Mutating a Nanobody Against a HicA Family Toxin

The target was a type II toxin-antitoxin system HicA family toxin from Bacteria candidate phyla.

Target sequence: MSKLPRDVPGDQLIRALARAGWYQNHQVGSHVTLRHNEKPGKKLVIPVHPGRSLKPKILQRILREAELTIERPKELL

Starting nanobody, numbered sequentially along the chain: EVQLVESGGGQVETGGSLRLSCQASGSLSNAYQTAWFRQRPGKEREFVATIFLDDGDTTYGSSVKGRFTISRDNAKSTVYLQMNSLKPEDTAVYYCYANDYTSFSWGQGTQVTVSS

Predicted complex (target, then binder):
Amino acid sequence: MSKLPRDVPGDQLIRALARAGWYQNHQVGSHVTLRHNEKPGKKLVIPVHPGRSLKPKILQRILREAELTIERPKELL
Amino acid sequence: EVQLVESGGGQVETGGSLRLSCQASGSLSNAYQTAWFRQRPGKEREFVATIFLDDGDTTYGSSVKGRFTISRDNAKSTVYLQMNSLKPEDTAVYYCYANDYTSFSWGQGTQVTVSS
Repeated sequence: MSKLPRDVPGDQLIRALARAGWYQNHQVGSHVTLRHNEKPGKKLVIPVHPGRSLKPKILQRILREAELTIERPKELL
Repeated sequence: EVQLVESGGGQVETGGSLRLSCQASGSLSNAYQTAWFRQRPGKEREFVATIFLDDGDTTYGSSVKGRFTISRDNAKSTVYLQMNSLKPEDTAVYYCYANDYTSFSWGQGTQVTVSS
């Protein structure tokens, strides 16, 4: 497995996920809900805190749910 | 804090064309993604088209591919949707969407009605 990016802020992840068809649908406080262009029943919830990066296990889980490899987010980050 | 205002909606007959515009109140230079969505009567909001700032890459919903074209003009802070070969199924409220590095915005919507 390619190395998992570290120090990825939530907003940066949201930008990378947009290339995979995920768009921001709703936000409550620091949590942004993404929906997918082609998968109407699917959602992701991304914590976005200014100046803070996602915890590695949270990032890994989000990427797995989005069916992305870490190589693609690095290319888009 | 970017406000988006759609215009260009209206009534058109089947087979006709319309061009929607989306004017931003501020610069779109940080909006790495801009898009159009629509909400048909009794349906959830659905994806129509997106265009990315960095490379101009575009993606379309399967029901509009080949008929609709998204574009953006950063100098005018405007996003466009050219809609050709319109069908009654395209009747919907069309929403502009912009996503920058820190936030996202939706427009208030513009109604498109395609009569048979």

Every structure and binding outcome described here was computed, and none was measured.

The first mutant, F52R, underperformed badly in silico. In the parent sequence, F52 of the nanobody's CDR2 rested against A18 and R19 on a target helix, whereas the mutant could not be placed reliably on the target. Arginine probably suited this spot poorly because it replaced a nonpolar ring with a positive charge beside the target's own R19.

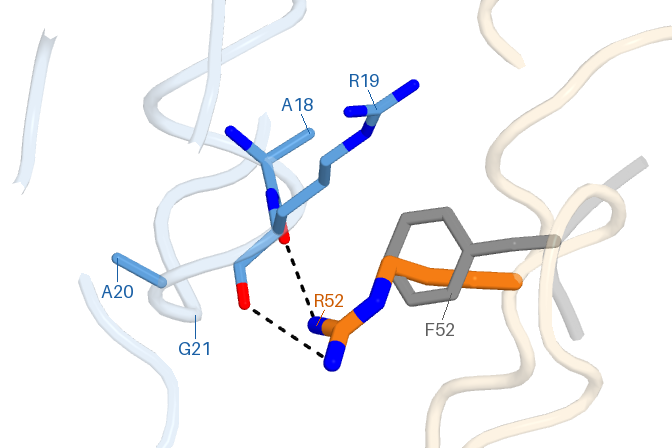
F52R near target residues A18 and R19, with the old side chain in gray, the new one in orange and the target's residues in blue. Each close-up shows one of several predicted models, with close polar atoms joined by dashes; the text goes by what most predictions agree on, which may be fewer bonds.

With F52K, the modelled interaction also became much weaker. The contacts with target A18 and R19 gave way to an uncertain binding mode. Lysine, like arginine, is flexible and positively charged, so the same mismatch may have applied.

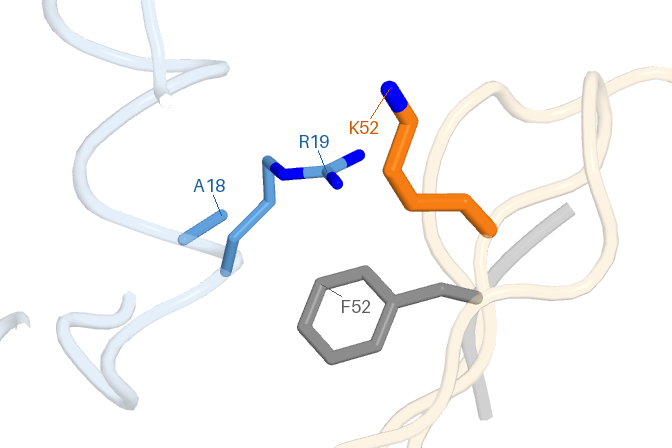
F52K beside target residues A18 and R19.

The double mutant F52V/F104W fell far below the parent sequence in silico. F52 had covered the target helix, while F104 in CDR3 had lain along the target's strand residues Q24, N25 and H26. No dependable complex emerged, and this mutant alone could not show whether the smaller valine or the larger tryptophan was responsible.

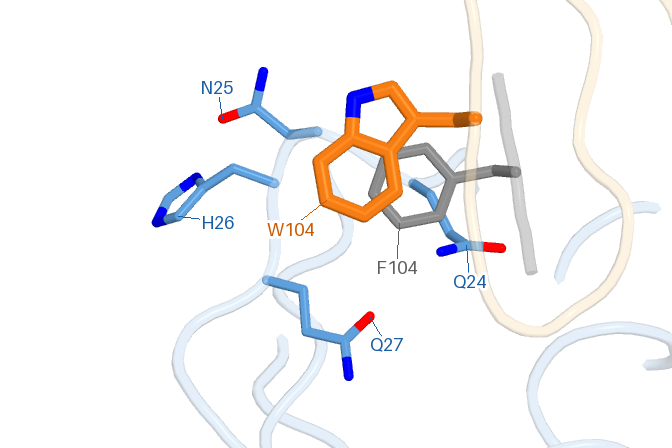
The F104W mutation of the double mutant, with target residues Q24 to Q27.

F104W by itself left the modelled interaction essentially unchanged and was not kept. Tryptophan preserved the contacts with target Q24, N25 and H26 and also reached Q27. The site evidently had room for a larger ring, which pointed to F52V as the likely problem in the double mutant.

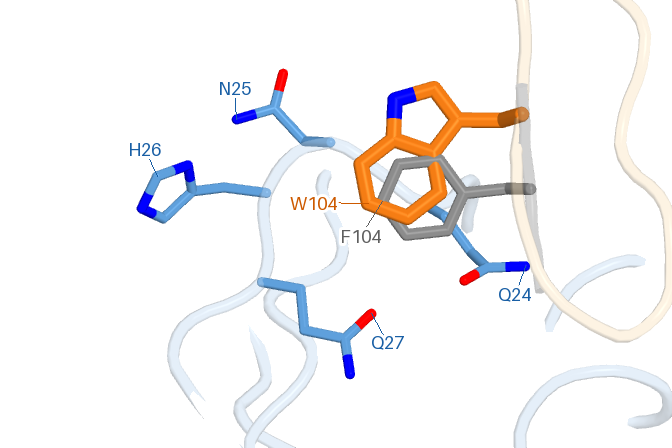
F104W alongside target residues Q24, N25, H26 and Q27.

F52Q was expected to hurt binding. Where phenylalanine had met target A18 and R19, glutamine gave no trustworthy arrangement. Since glutamine is neutral, charge could not be the whole explanation at position 52, and losing the broad nonpolar ring probably mattered too.

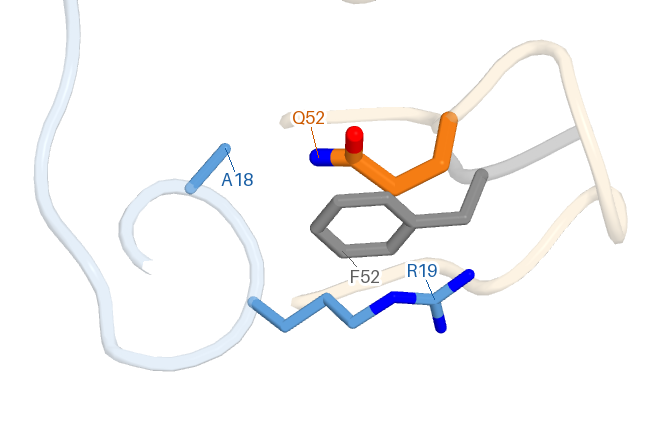
F52Q near target residues A18 and R19.

Y101M, in CDR3, made little difference in silico, and the parent sequence was retained. Methionine leaned against R15 of the target helix as tyrosine had, suggesting that this contact needed neither a ring nor a hydroxyl group.

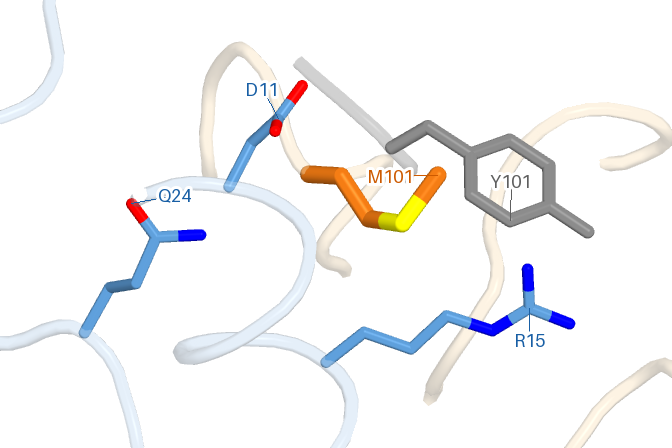
Y101M with target residues D11, R15 and Q24.

The CDR3 mutation Y97F made the modelled interaction far weaker. Y97 had nestled against target Y23 and Q24 and formed a hydrogen bond to the Q24 backbone, but the mutant's position on the target was uncertain. Phenylalanine lacks only the hydroxyl group, so that group appeared important in this parent sequence.

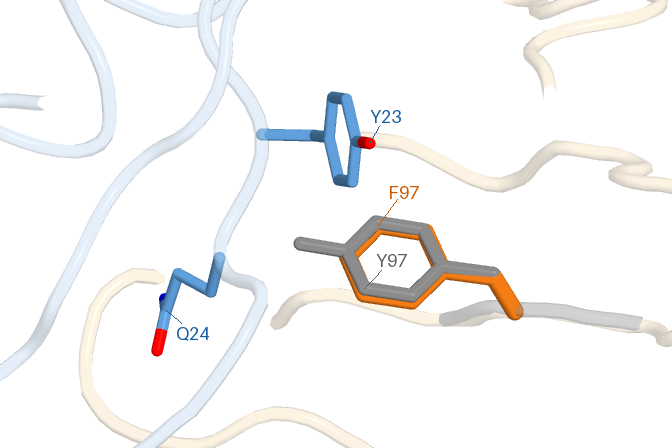
Y97F laid onto the parent's pose, with target residues Y23 and Q24.

Y101G outperformed the parent sequence in silico and replaced it. Tyrosine had pressed against target R15, whereas glycine only grazed it, so the contacts did not explain the gain. Given that methionine had changed little, removing the side chain may have relieved crowding or let CDR3 bend more favorably.

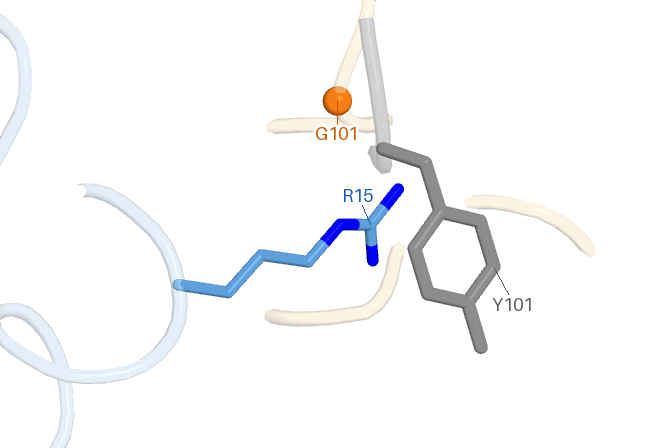
Y101G beside target residue R15.

On this new background, Y97G was expected to hurt binding severely. The parent's Y97 lay against target Y23 and was hydrogen-bonded to the Q24 backbone. Glycine offered no side chain for either role, which may be why no reliable complex was predicted.

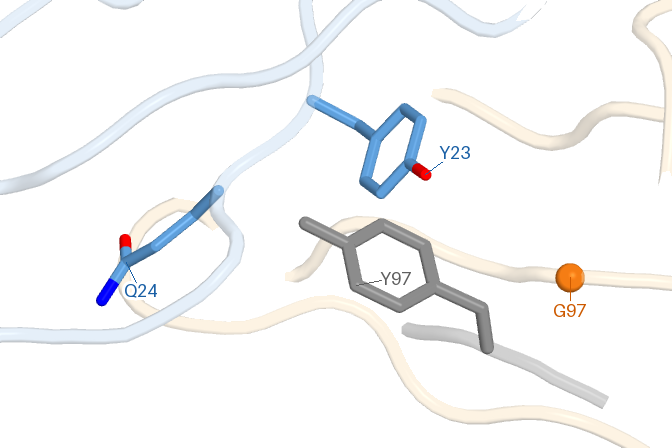
Y97G near target residues Y23 and Q24.

Y97I likewise underperformed by a wide margin in silico, and its binding mode was unresolved. Isoleucine is hydrophobic, but it is short and branched, and it probably could neither reproduce the ring's fit against target Y23 nor reach toward the Q24 backbone.

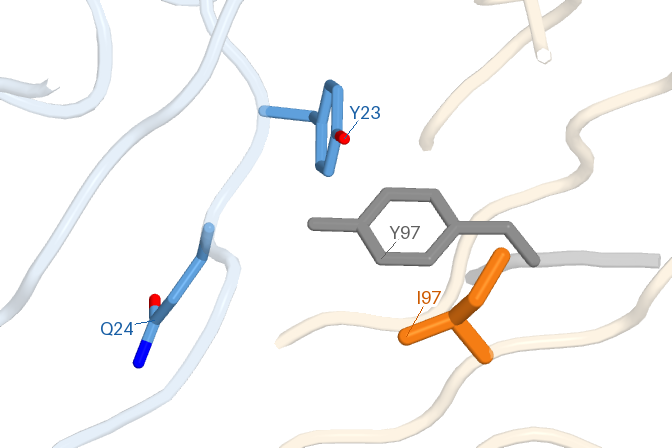
Y97I near target residues Y23 and Q24.

Y32R/D57S greatly weakened the modelled interaction. In the parent sequence, Y32 of CDR1 rested on target R15 and D57 of CDR2 formed a salt bridge with target R19; the mutant could not be positioned with confidence. Adding a positive charge and removing a negative one could each have been unfavorable opposite these arginines, but the effects were not separated.

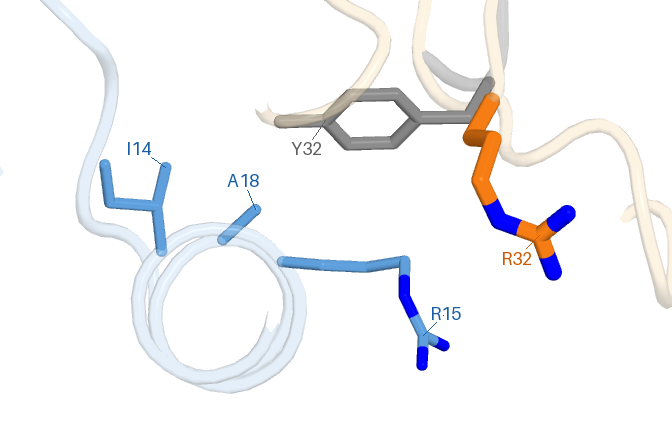
The Y32R mutation with target residues I14, R15 and A18.

With F52M, the modelled interaction became weaker. Methionine kept the contacts with target A18 and R19, and the nanobody's Y32 gained one with A18. A flexible nonpolar chain could apparently occupy the site, but perhaps fitted less well than the flat, rigid ring.

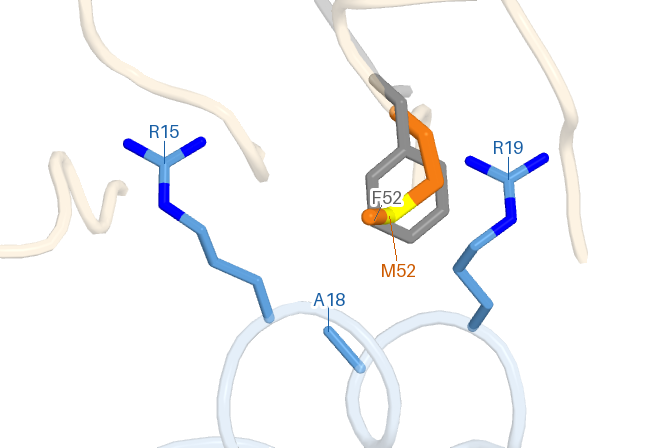
F52M with target residues R15, A18 and R19.

Y32G/D57Y underperformed the parent sequence in silico. Glycine at position 32 made no lasting contact in place of tyrosine's with target R15, and tyrosine at 57 merely brushed target R19 instead of forming a salt bridge. Either loss, or both, could have accounted for the decline.

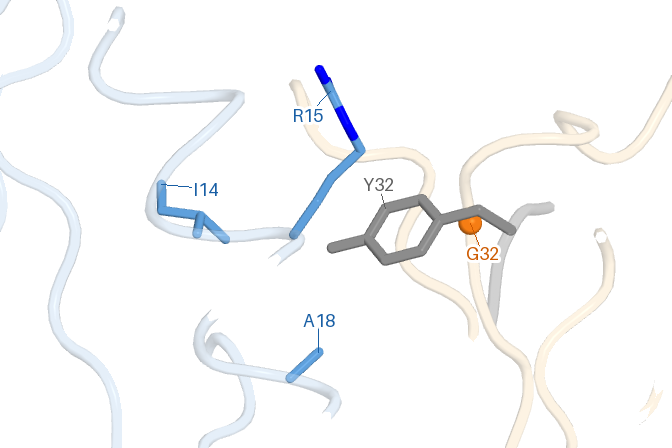
The Y32G mutation with target residues I14, R15 and A18.

The single mutation Y32I was expected to hurt binding a great deal. The tyrosine's contact with target R15 gave way to an ill-defined complex. An aromatic face can lie flat against arginine in a way that a branched aliphatic group cannot, which may have contributed, although the contacts did not explain why this mutant fared worse than Y32G/D57Y.

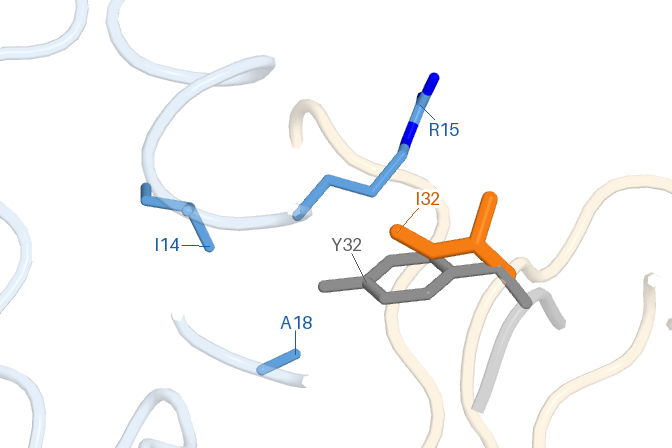
Y32I near target residues I14, R15 and A18.

F104E sharply weakened the modelled interaction. Phenylalanine had covered target Q24, N25 and H26, while glutamate yielded no credible placement. Together with the tolerance for tryptophan, this suggested that the stretch favored a broad ring over a charged group that is costly to bury, even though its own residues are polar.

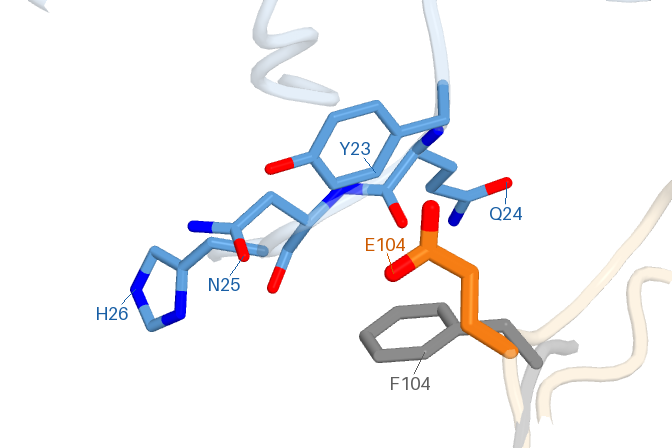
F104E laid onto the parent's pose, with target residues Y23 to H26.

D100G, in CDR3, outperformed the parent sequence by a large margin in silico and was carried forward. Both aspartate and glycine made only glancing contact with target R15, and the differences appeared elsewhere. The nanobody's Y97 gained packing and a further hydrogen bond with target Q24, and its T102 settled against target D11, while F104 lost contact with target N25. A second consecutive glycine may have allowed the loop to seat its other residues better, and removing the charge may also have helped.

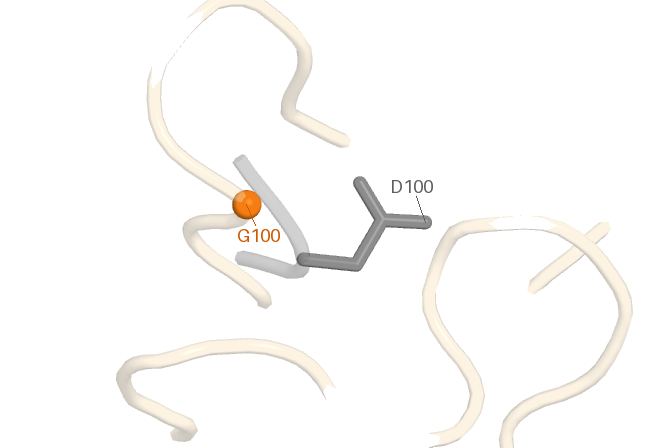
D100G, with no target residue close enough to be drawn.

In the parent sequence now carrying both glycines, Y97Q was expected to hurt binding. Glutamine kept the hydrogen bond to the target's Q24 backbone but lost the other bond to Q24 and the packing against Y23 and Q24. The nanobody also lost the Y32 hydrogen bond to target R19, the T102 contact with target D11 and the W106 hydrogen bond to the Q24 backbone. The ring thus seemed to help position the wider interface.

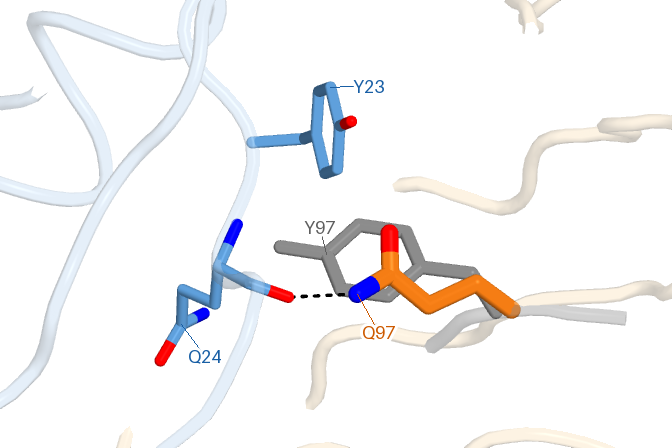
Y97Q with target residues Y23 and Q24.

Y97F, tested on this background, performed about as well as the parent sequence in silico and was not adopted. Phenylalanine gave up the hydrogen bonds to target Q24 but stayed against Y23 and Q24, and the nanobody's N99 gained packing with Q24. The same mutation had been very damaging earlier, so the altered CDR3 may have made the hydroxyl dispensable as long as the ring remained.

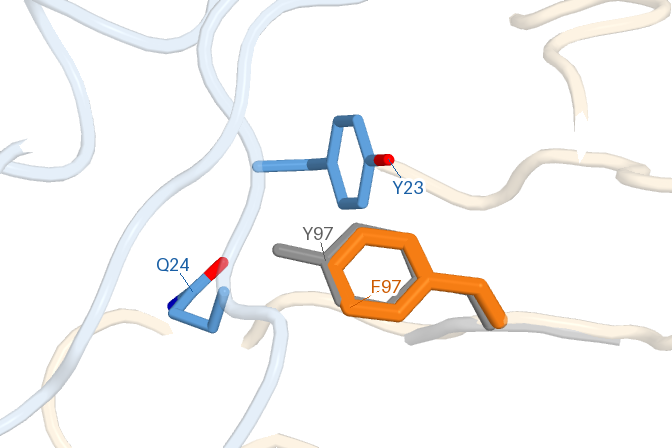
Y97F with target residues Y23 and Q24.

L53S/T102A strengthened the modelled interaction and became the parent sequence. Neither leucine nor serine at position 53 in CDR2 made sustained contact with the target. In CDR3, T102 had touched target D11 and V48, whereas alanine only skimmed D11. These contacts did not explain the improvement, and neither mutation could be credited separately.

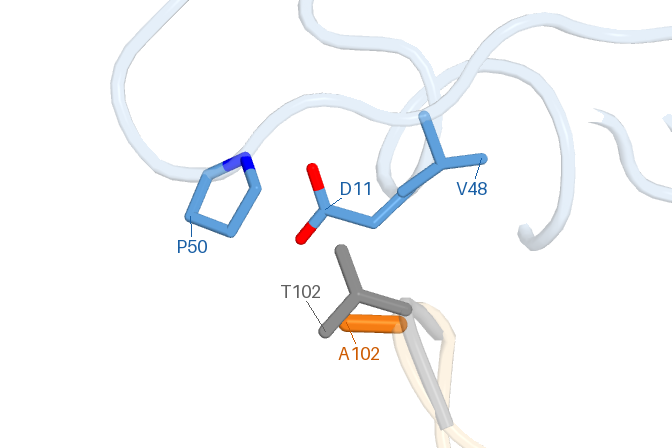
The T102A mutation with target residues D11, V48 and P50.

The best design overall was therefore L53S/D100G/Y101G/T102A, which far outperformed the starting nanobody in silico and had a confidently predicted interface.

Final sequence: EVQLVESGGGQVETGGSLRLSCQASGSLSNAYQTAWFRQRPGKEREFVATIFSDDGDTTYGSSVKGRFTISRDNAKSTVYLQMNSLKPEDTAVYYCYANGGASFSWGQGTQVTVSS

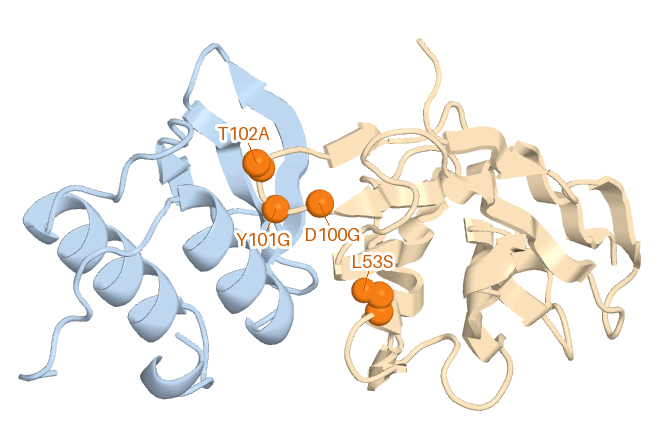
The final complex, with the target in pale blue, the nanobody in pale orange and the side chains that differ from the start as orange spheres.

Against this target, the predictions favored aromatic side chains on both the helix and the neighboring strand. On the helix, these were the nanobody's Y32 against target R15 and its F52 against target A18 and R19. On the strand, they were Y97 against target Y23 and Q24, and phenylalanine or tryptophan at 104 along target Q24 to Q27. Tyrosine was the safer choice at 97, since phenylalanine was tolerated only after CDR3 had changed.

Polar and framework contacts surrounded these rings in the final model. The nanobody's D54, D55 and D57 formed salt bridges with target R19, and its N99 was hydrogen-bonded to target Q24. In the framework, F37 and W106 met target Y23, F47 met target N37, E44 paired with target R35, and R45 was hydrogen-bonded to target N25. None of these residues was mutated alone, so their individual contributions remained unknown.

The predictions also favored glycine at nanobody positions 100 and 101, and serine at 53 together with alanine at 102, all smaller residues that made little or no contact with the target. They disfavored positive charge at 52 opposite the target's arginines, glutamate at 104, and every nonaromatic replacement tested at 32, 52 or 97.